# Side-chain changes at a nanobody interface with RimM

On the Bacteroidales ribosome maturation factor RimM, the nanobody covered a polar loop, the neighbouring strands and a largely hydrophobic helical patch. All structures and binding outcomes described here were computed, and none was measured.

Target sequence: MIREEEVIYIGRITRYRGIIGEVELQFTNDAFDRGEAEYLVLKRDGILVPYFWEEYRFKNDSTVILKLVDIDTEAAAKRLVGAEVFYPAAAISEEDADTLPSLKALVGFEVSDQQDSSLGRITDVDDSSVNILLSLSSGHLIPYHDDFLLHYDLQKKILQLNLPEGILDLI

Starting nanobody: QLQLVESGGGLVQAGGSMRLSCAASGSGFVVLDGWHRQAPGKQRELVAAIGYGVTRIDDSVKGRFTISRDNTKNTVYLQMNSLKVEDTAVYYCARLTRDGSDFNVYWGQGTQVTVSS

Co-folded model of the target and the binder:
Amino acid sequence: MIREEEVIYIGRITRYRGIIGEVELQFTNDAFDRGEAEYLVLKRDGILVPYFWEEYRFKNDSTVILKLVDIDTEAAAKRLVGAEVFYPAAAISEEDADTLPSLKALVGFEVSDQQDSSLGRITDVDDSSVNILLSLSSGHLIPYHDDFLLHYDLQKKILQLNLPEGILDLI
Amino acid sequence: QLQLVESGGGLVQAGGSMRLSCAASGSGFVVLDGWHRQAPGKQRELVAAIGYGVTRIDDSVKGRFTISRDNTKNTVYLQMNSLKVEDTAVYYCARLTRDGSDFNVYWGQGTQVTVSS
């Protein structure tokens, strides 16, 4: 029903909380706080499933505590831990859509260097540490850092990076 | 400042196993470790890479080679099983480190692996 092009990545459920079904969402994109939709989309076993929230509150600048409709027990909340979370793209303002979103939203983008030579397509993003790694279709891993960013196009799914010369020797 | 030293190479019969070690000396925030190889007359190619939560193994050695890291010894390993004559090459370890936004790549001196039939 929901297709991947209809949503944008915003974060991951990292913990369950308490006994009434609350979860913690660690987010890298705050579109859910700015948009009109009152539901999130969780990816479970490769399937995009909508979940309406009842309420949420910020724990800090990158984490919210969510209460989702029909998720009312510790066991139900625990089953959601690890799920990738998305927001409906149609509910986002045009201005927010032009901003580089979360790094996970880069999956599917074609990457090129400063001379516009193709480095491949991003197949996965490892953001489990402060060292962000992009998995390329070639099987290689390259680091991402904001200082590398030259250009991006969300509609064409293009990412251009100025990679330091030593890093290119690893690819 | 950072130095990488490979060890564990040598002569092995086809079908055999060998473990390469890459000992790092020096400091730096490790981003990525990798093993590359270069056979005579060929370009250097990636064999395996390991980051914090991810590993990559080249398709030519998938199922036979495994990369691992021991952070307490600051050492990266390449376990090579079911070796073939075409695995004969000089094997190099490489490490990507960073200091803030400064990224640095280091290479070891290489260790020879020779697989005899």

Numbering ran sequentially along each chain, not by an antibody scheme. Every residue cited above position 117 belonged to RimM, and all others to the binder. Each candidate was made from the running best, initially the starting nanobody.

## Strands, helical patch and polar loop

Candidate 1 combined F29Q in CDR1 with R56Y in CDR2. Phe29 had rested on the target's Val130 and Asn131, while Arg56 had hydrogen-bonded to Ser135 and lain against Gly139 and Leu141. The predictions suggested that the pair left affinity higher, and it became the running best. Gln29 only grazed the loop, but Tyr56 covered Gly139, His140 and Leu141 and hydrogen-bonded to His140. The ring plausibly suited this strand, although neither mutation was tested alone.

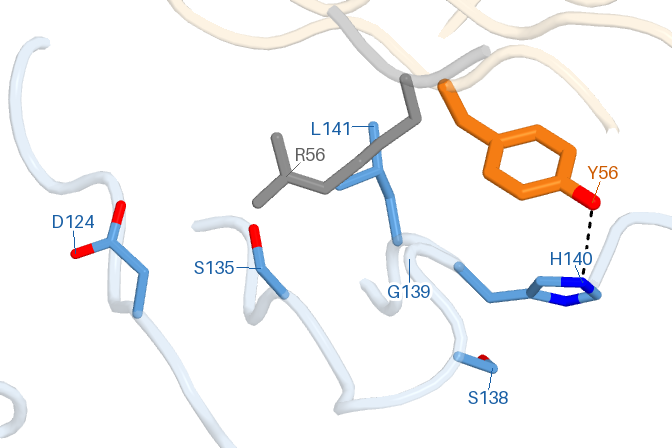
R56Y, with the old side chain in gray, the new one in orange, and target residues including Ser135, His140 and Leu141 in blue. Throughout, dashed lines are the polar contacts of just the one model drawn; some don't hold up in repeat predictions, and the text doesn't count them.

Candidate 2 carried T55Y and V105Q. Thr55 had brushed the target's Leu141, and Val105 in CDR3 had sat against Gly166, Ile167 and Leu170. Affinity was estimated to be far lower than that of the running best. No reliable pose emerged, but a polar amide may have been costly on the hydrophobic patch.

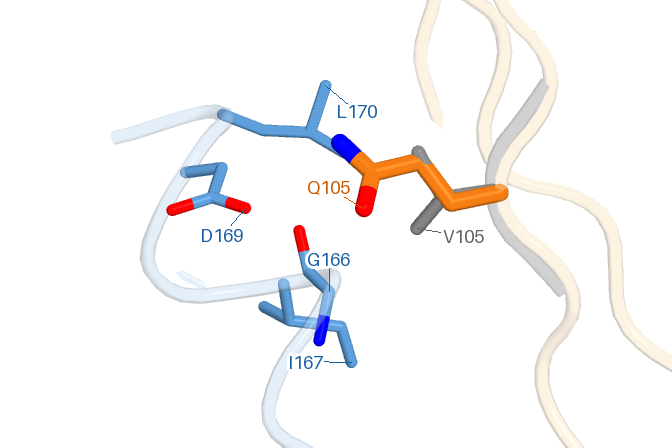
V105Q overlaid on the earlier pose, beside target Gly166, Ile167 and Leu170.

Candidate 3 introduced V31F and G53N. Val31 had touched the target's Asn131, and Gly53 had made a backbone hydrogen bond to Asp126. Set against the running best, the variant was a much weaker predicted binder. Phe31 reached Leu133 and Pro143, and Asn53 bonded to Ser128, but Val54 left Leu141 and Tyr56 lost its His140 bond. The added bulk may have displaced CDR2.

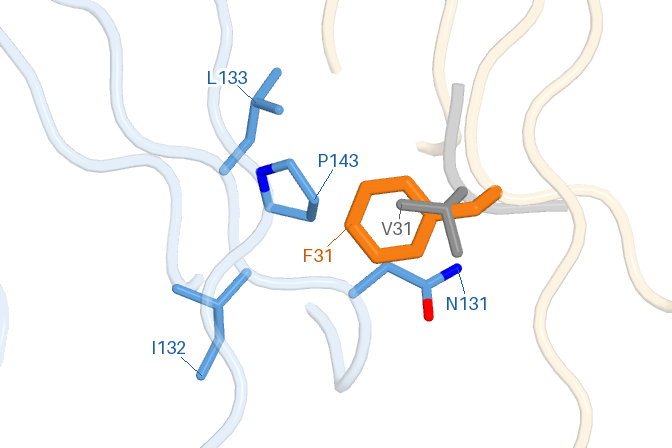
V31F beside target Asn131, Leu133 and Pro143.

Candidate 4 paired Q29N with G53S, changing the glutamine that grazed the target loop and the glycine bonded to Asp126. Modelled affinity appeared higher, and this became the running best. Asn29 hydrogen-bonded to Asn131, and Ser53 to both Asp126 and Ser128. Short polar side chains seemed well matched to these nearby partners.

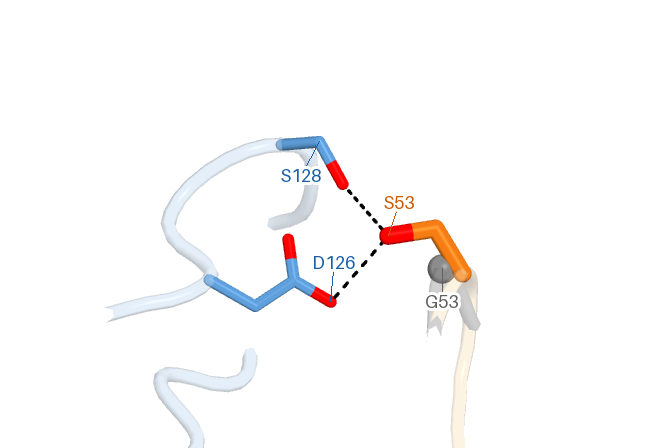
G53S beside target Asp126 and Ser128.

Candidate 5 comprised Y52D, I57Y and D102E. Tyr52 had lain on the target's Ser128 and Ser129, whereas Ile57 and Asp102 had no persistent contact. Affinity was estimated to be close to that of the running best, which was retained. Asp52 hydrogen-bonded to Ser129, and the other new residues stayed off the target. Arg98 lost its Asn131 bond, perhaps offsetting the gain.

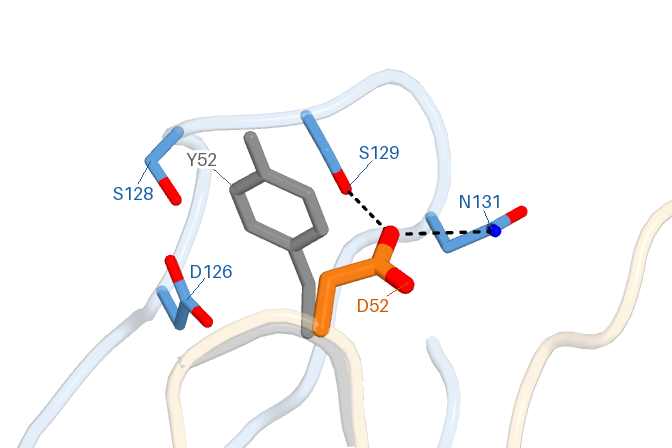
Y52D beside target Ser128, Ser129 and Asn131.

Candidate 6 combined V31Y, Y56V and R98Y. Val31 had touched the target's Asn131, Tyr56 had spanned Gly139 to Leu141, and Arg98 in CDR3 had bonded to Asn131 and the Val130 backbone. Against the running best, this was a weaker binder in the model. Tyr31 reached Pro143 and Tyr98 bonded to His145, but Val56 kept only Leu141. Reduced strand coverage may have outweighed the additions.

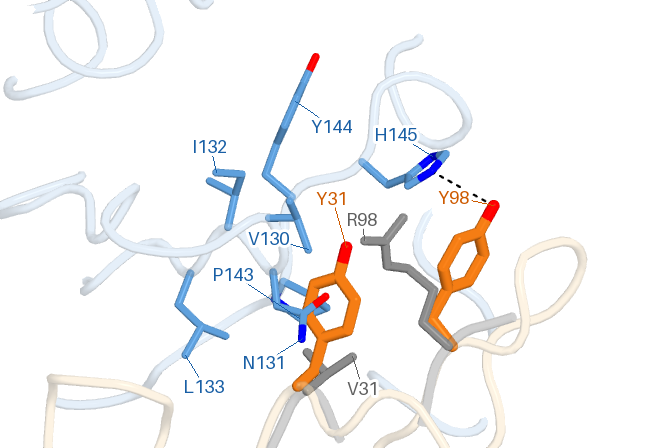
V31Y and R98Y near target Asn131, Pro143 and His145.

Candidate 7 altered CDR2 through Y52D, S53R and V54P. Tyr52 had covered the target's loop serines, Ser53 had bonded to Asp126 and Ser128, and Val54 had contacted Asp126, Leu133 and Leu141. The mutations appeared to leave computed affinity far lower. Although Asp52 bonded to Ser129 and Arg53 formed a salt bridge with Asp126, Pro54 made no lasting contact and Tyr56 lost Gly139 and His140. Proline's constrained backbone may have distorted CDR2.

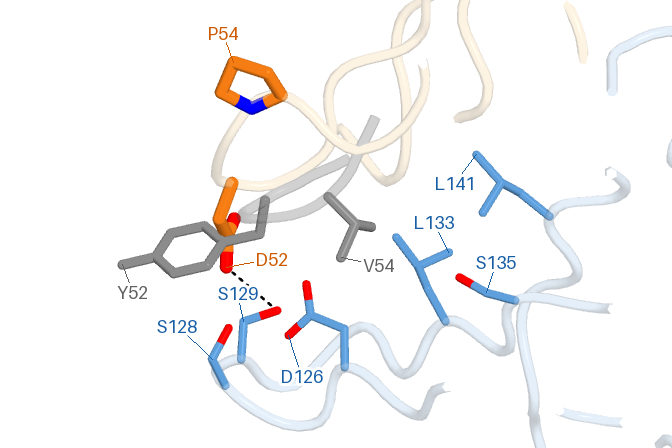
Y52D and V54P near target Asp126, Ser129, Leu133 and Leu141.

## Hydrophobic surface beneath CDR3 and CDR1

Candidate 8 carried A94L, S101Y and V105F. Ala94 had skimmed the target's Leu170, Ser101 had lightly touched His145 and Asp147, and Val105 had rested on Gly166 and Ile167. Estimated affinity fell far below that of the running best. Each larger residue packed against RimM, yet the binder's His36 and Leu96 lost Leu170, and Leu96 also lost Pro143. The patch seemingly accepted bulk only at the expense of existing contacts.

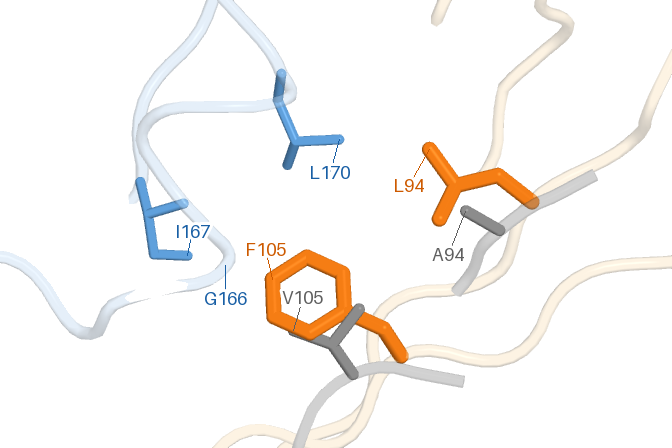
V105F and A94L beside target Gly166, Ile167 and Leu170.

Candidate 9 introduced L32M, R98W and V105H. Leu32 had met the target's Leu133 and Leu141, Arg98 had bonded to Val130 and Asn131, and Val105 had contacted Gly166 and Ile167. Relative to the running best, the variant was predicted to bind much more weakly. It could not be placed with confidence, so contacts offered no explanation.

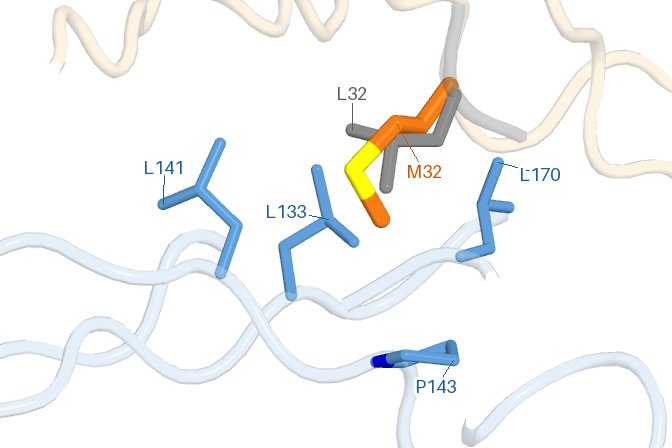
L32M overlaid on the earlier pose, near target Leu133, Leu141 and Leu170.

## Strand surface beneath CDR2

Candidate 10 comprised Y52D, Y56R and D99S. The tyrosines had covered the target's loop serines and Gly139 to Leu141, respectively, while Asp99 had no stable partner. The set appeared to lower predicted affinity. Asp52 scarcely reached the loop, Arg56 bonded only to the Gly139 backbone, and Val54 lost Asp126 and Leu133. New contacts from the binder's Leu32 and Ala49 to Ile171 suggested a shifted pose.

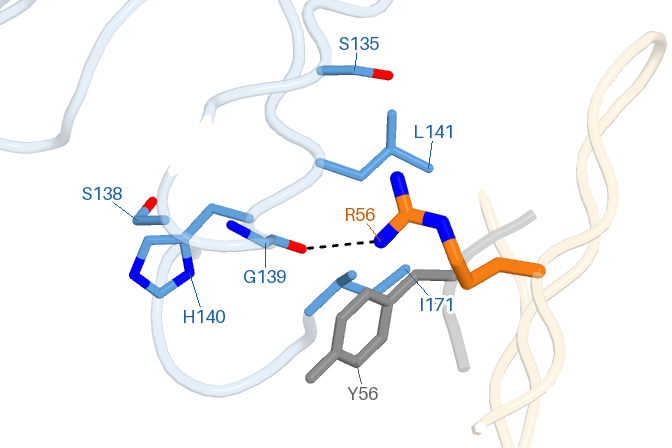
Y56R near target Gly139, His140, Leu141 and Ile171.

Candidate 11 replaced the same loop- and strand-facing tyrosines through Y52D and Y56R alone. Affinity was again estimated to be lower than that of the running best. Both new residues behaved as before, so the decline did not require D99S. Because Y52D had been tolerated in candidate 5, loss of the Tyr56 ring was the likelier cause.

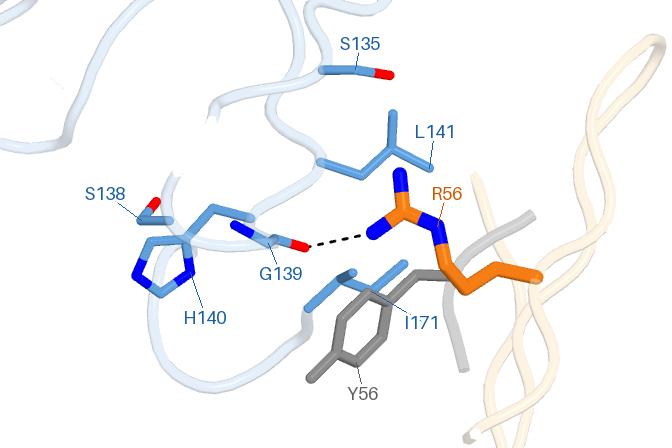
Y56R beside target Ser135, Gly139, His140 and Leu141.

Candidate 12 paired Y56I with R98H, replacing the ring on the target's Gly139 to Leu141 and the arginine bonded to Val130 and Asn131. Compared with the running best, it was a weaker modelled binder. Ile56 retained His140 and Leu141 but not Gly139, and His98 merely brushed Asn131 and His145. Leu32 and Val54 also left Leu133. Lost packing and lost hydrogen bonds could both have contributed.

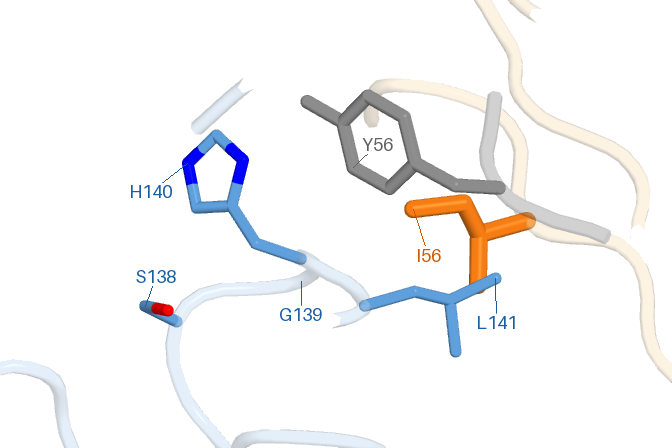
Y56I beside target Gly139, His140 and Leu141.

## CDR2 tip and CDR3 contacts

Candidate 13 combined S53Y, F103H and V105Q. Ser53 had bonded to the target's Asp126 and Ser128, Phe103 had nestled against His145, Phe148 and Ile167, and Val105 had met Gly166 and Ile167. The calculations pointed to far lower affinity. No dependable pose was obtained, leaving crowding at position 53 and excess polarity in CDR3 as conjectures.

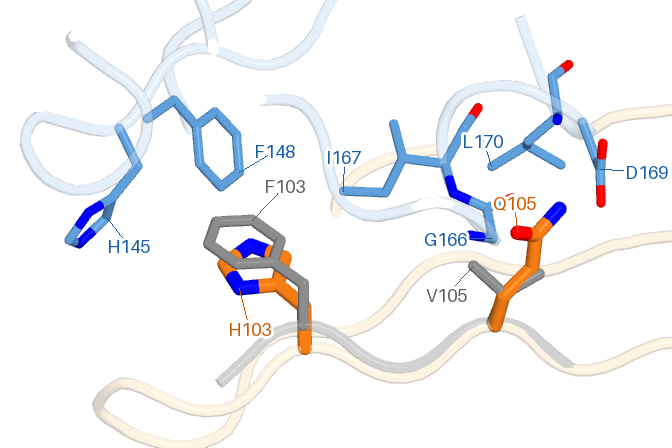
F103H and V105Q overlaid on the earlier pose, near target His145, Phe148 and Ile167.

Candidate 14 carried Y52D, V54K and R98Y. Tyr52 had lain on the target's loop serines, Val54 had touched Asp126, Leu133 and Leu141, and Arg98 had bonded to Val130 and Asn131. Affinity was estimated to exceed that of the running best, and all three mutations were carried forward. Asp52 hydrogen-bonded to Ser129 and Asn131, while Tyr98 packed against and bonded to His145. Lys54 formed a salt bridge with Asp124 and still contacted Asp126 and Leu141.

Lysine's long hydrocarbon stem probably preserved packing while its charged tip reached the acidic strand, and Asp52 may have replaced Arg98 as a partner for Asn131. Y52D and R98Y had each appeared in candidates that brought no gain, but V54K was never isolated, so the credit belonged to the combination.

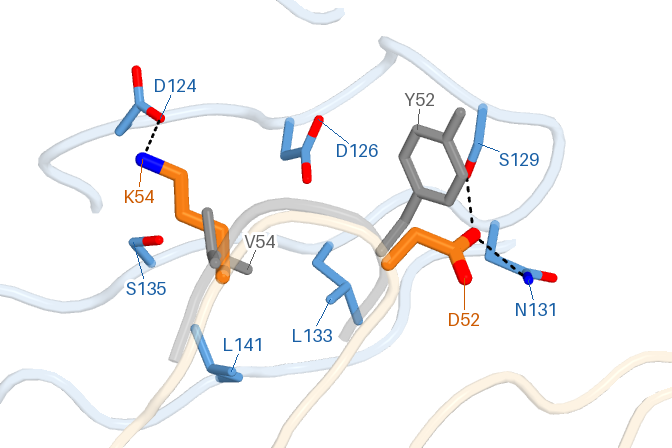
V54K and Y52D near target Asp124, Asp126, Ser129 and Asn131.

## The Asn131 loop and adjoining strands

Candidate 15 introduced D52L and T55I. Asp52 had bonded to the target's Ser129 and Asn131, and Thr55 had grazed Leu141. Set against the new running best, this was a much weaker predicted binder. Both replacements made only glancing contacts, and Asn29 lost its Asn131 bond. Leucine resembled aspartate in size but lacked its hydrogen-bond acceptors, a likely disadvantage against this loop.

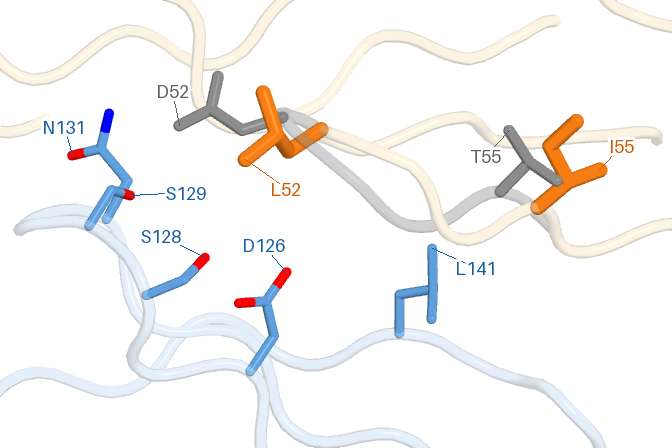
D52L and T55I near target Ser129, Asn131 and Leu141.

Candidate 16 comprised N29Y, V30L and G51T. Asn29 and the Val30 backbone had bonded to the target's Asn131, while Gly51 had skimmed Leu133. The mutations appeared to leave modelled affinity far lower. Tyr29 lay on Val130 and Asn131, and Thr51 on Leu133, but Leu30 hardly reached Asn131. The CDR1 bonds disappeared, as did that from Asp52 to Ser129, suggesting that packing was a poor substitute here.

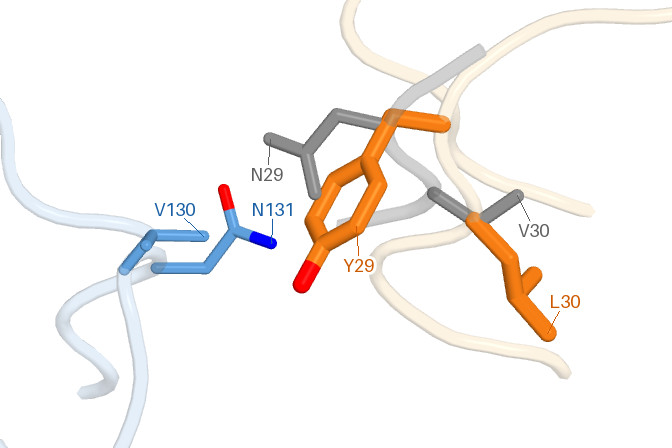
N29Y and V30L beside target Val130 and Asn131.

Candidate 17 paired N29S with Y56R. Asn29 had bonded to the target's Asn131, and Tyr56 had covered Gly139 to Leu141 and bonded to His140. Affinity was estimated to be far below that of the running best. Ser29 seemed too short to keep the Asn131 bond, and Arg56 touched Gly139 and Leu141 but lost His140. Either loss could have mattered.

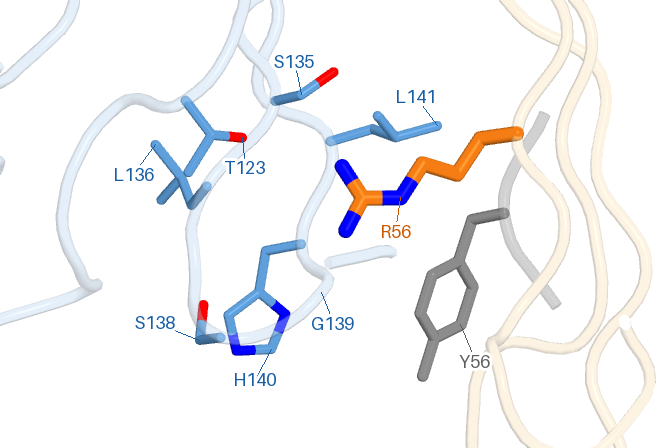
Y56R near target Gly139, His140 and Leu141.

Candidate 18 combined D52L and Y56M, replacing the residues bonded to the target's Ser129 and Asn131 and to His140, respectively. Against the running best, it was computed to be a much weaker binder. Leu52 only skirted the loop, Met56 lost Leu141 and the His140 bond, and Val30 lost its backbone bond to Asn131. Nonpolar replacements apparently left these polar partners unsatisfied.

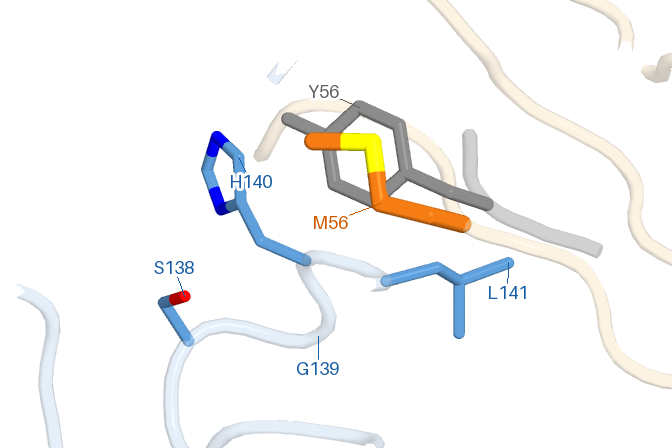
Y56M beside target Gly139, His140 and Leu141.

## The whole interface

Candidate 14 was the best design overall, with predicted binding far stronger than at the start. It differed from the starting nanobody by F29N, Y52D, G53S, V54K, R56Y and R98Y.

Final sequence: QLQLVESGGGLVQAGGSMRLSCAASGSGNVVLDGWHRQAPGKQRELVAAIGDSKTYIDDSVKGRFTISRDNTKNTVYLQMNSLKVEDTAVYYCARLTYDGSDFNVYWGQGTQVTVSS

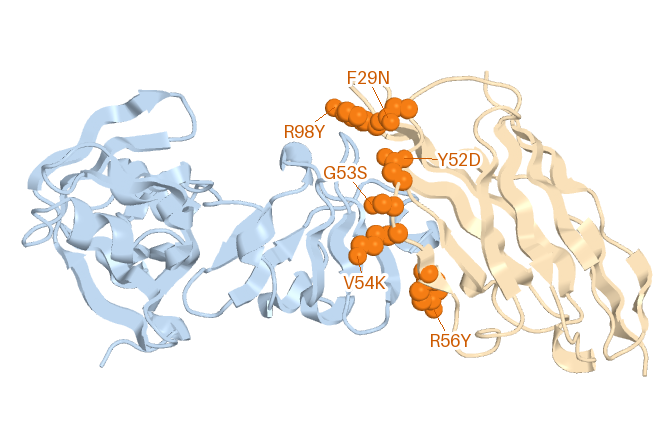
The final complex, with RimM in pale blue, the binder in pale orange and side chains that differ from the start as orange spheres.

Although mutations were always assessed in groups, the predictions favored distinct chemistry for each surface. Around the target's Asp126, Ser128, Ser129 and Asn131, they favored short hydrogen-bonding residues: Asn29, Asp52 and Ser53. Along the strands and beyond, they favored Lys54 reaching Asp124, Tyr56 spanning Gly139 to Leu141, and Tyr98 meeting His145. The hydrophobic surface remained covered by the binder's original Leu32, Leu96, Phe103, Val105 and Trp107.

The predictions disfavored combinations containing aromatic bulk at binder position 31, leucine at 52, proline at 54, any tested replacement of Tyr56, or a larger or polar residue at 105. Overall, they favored side chains that reached a nearby partner while leaving the surrounding interface largely intact.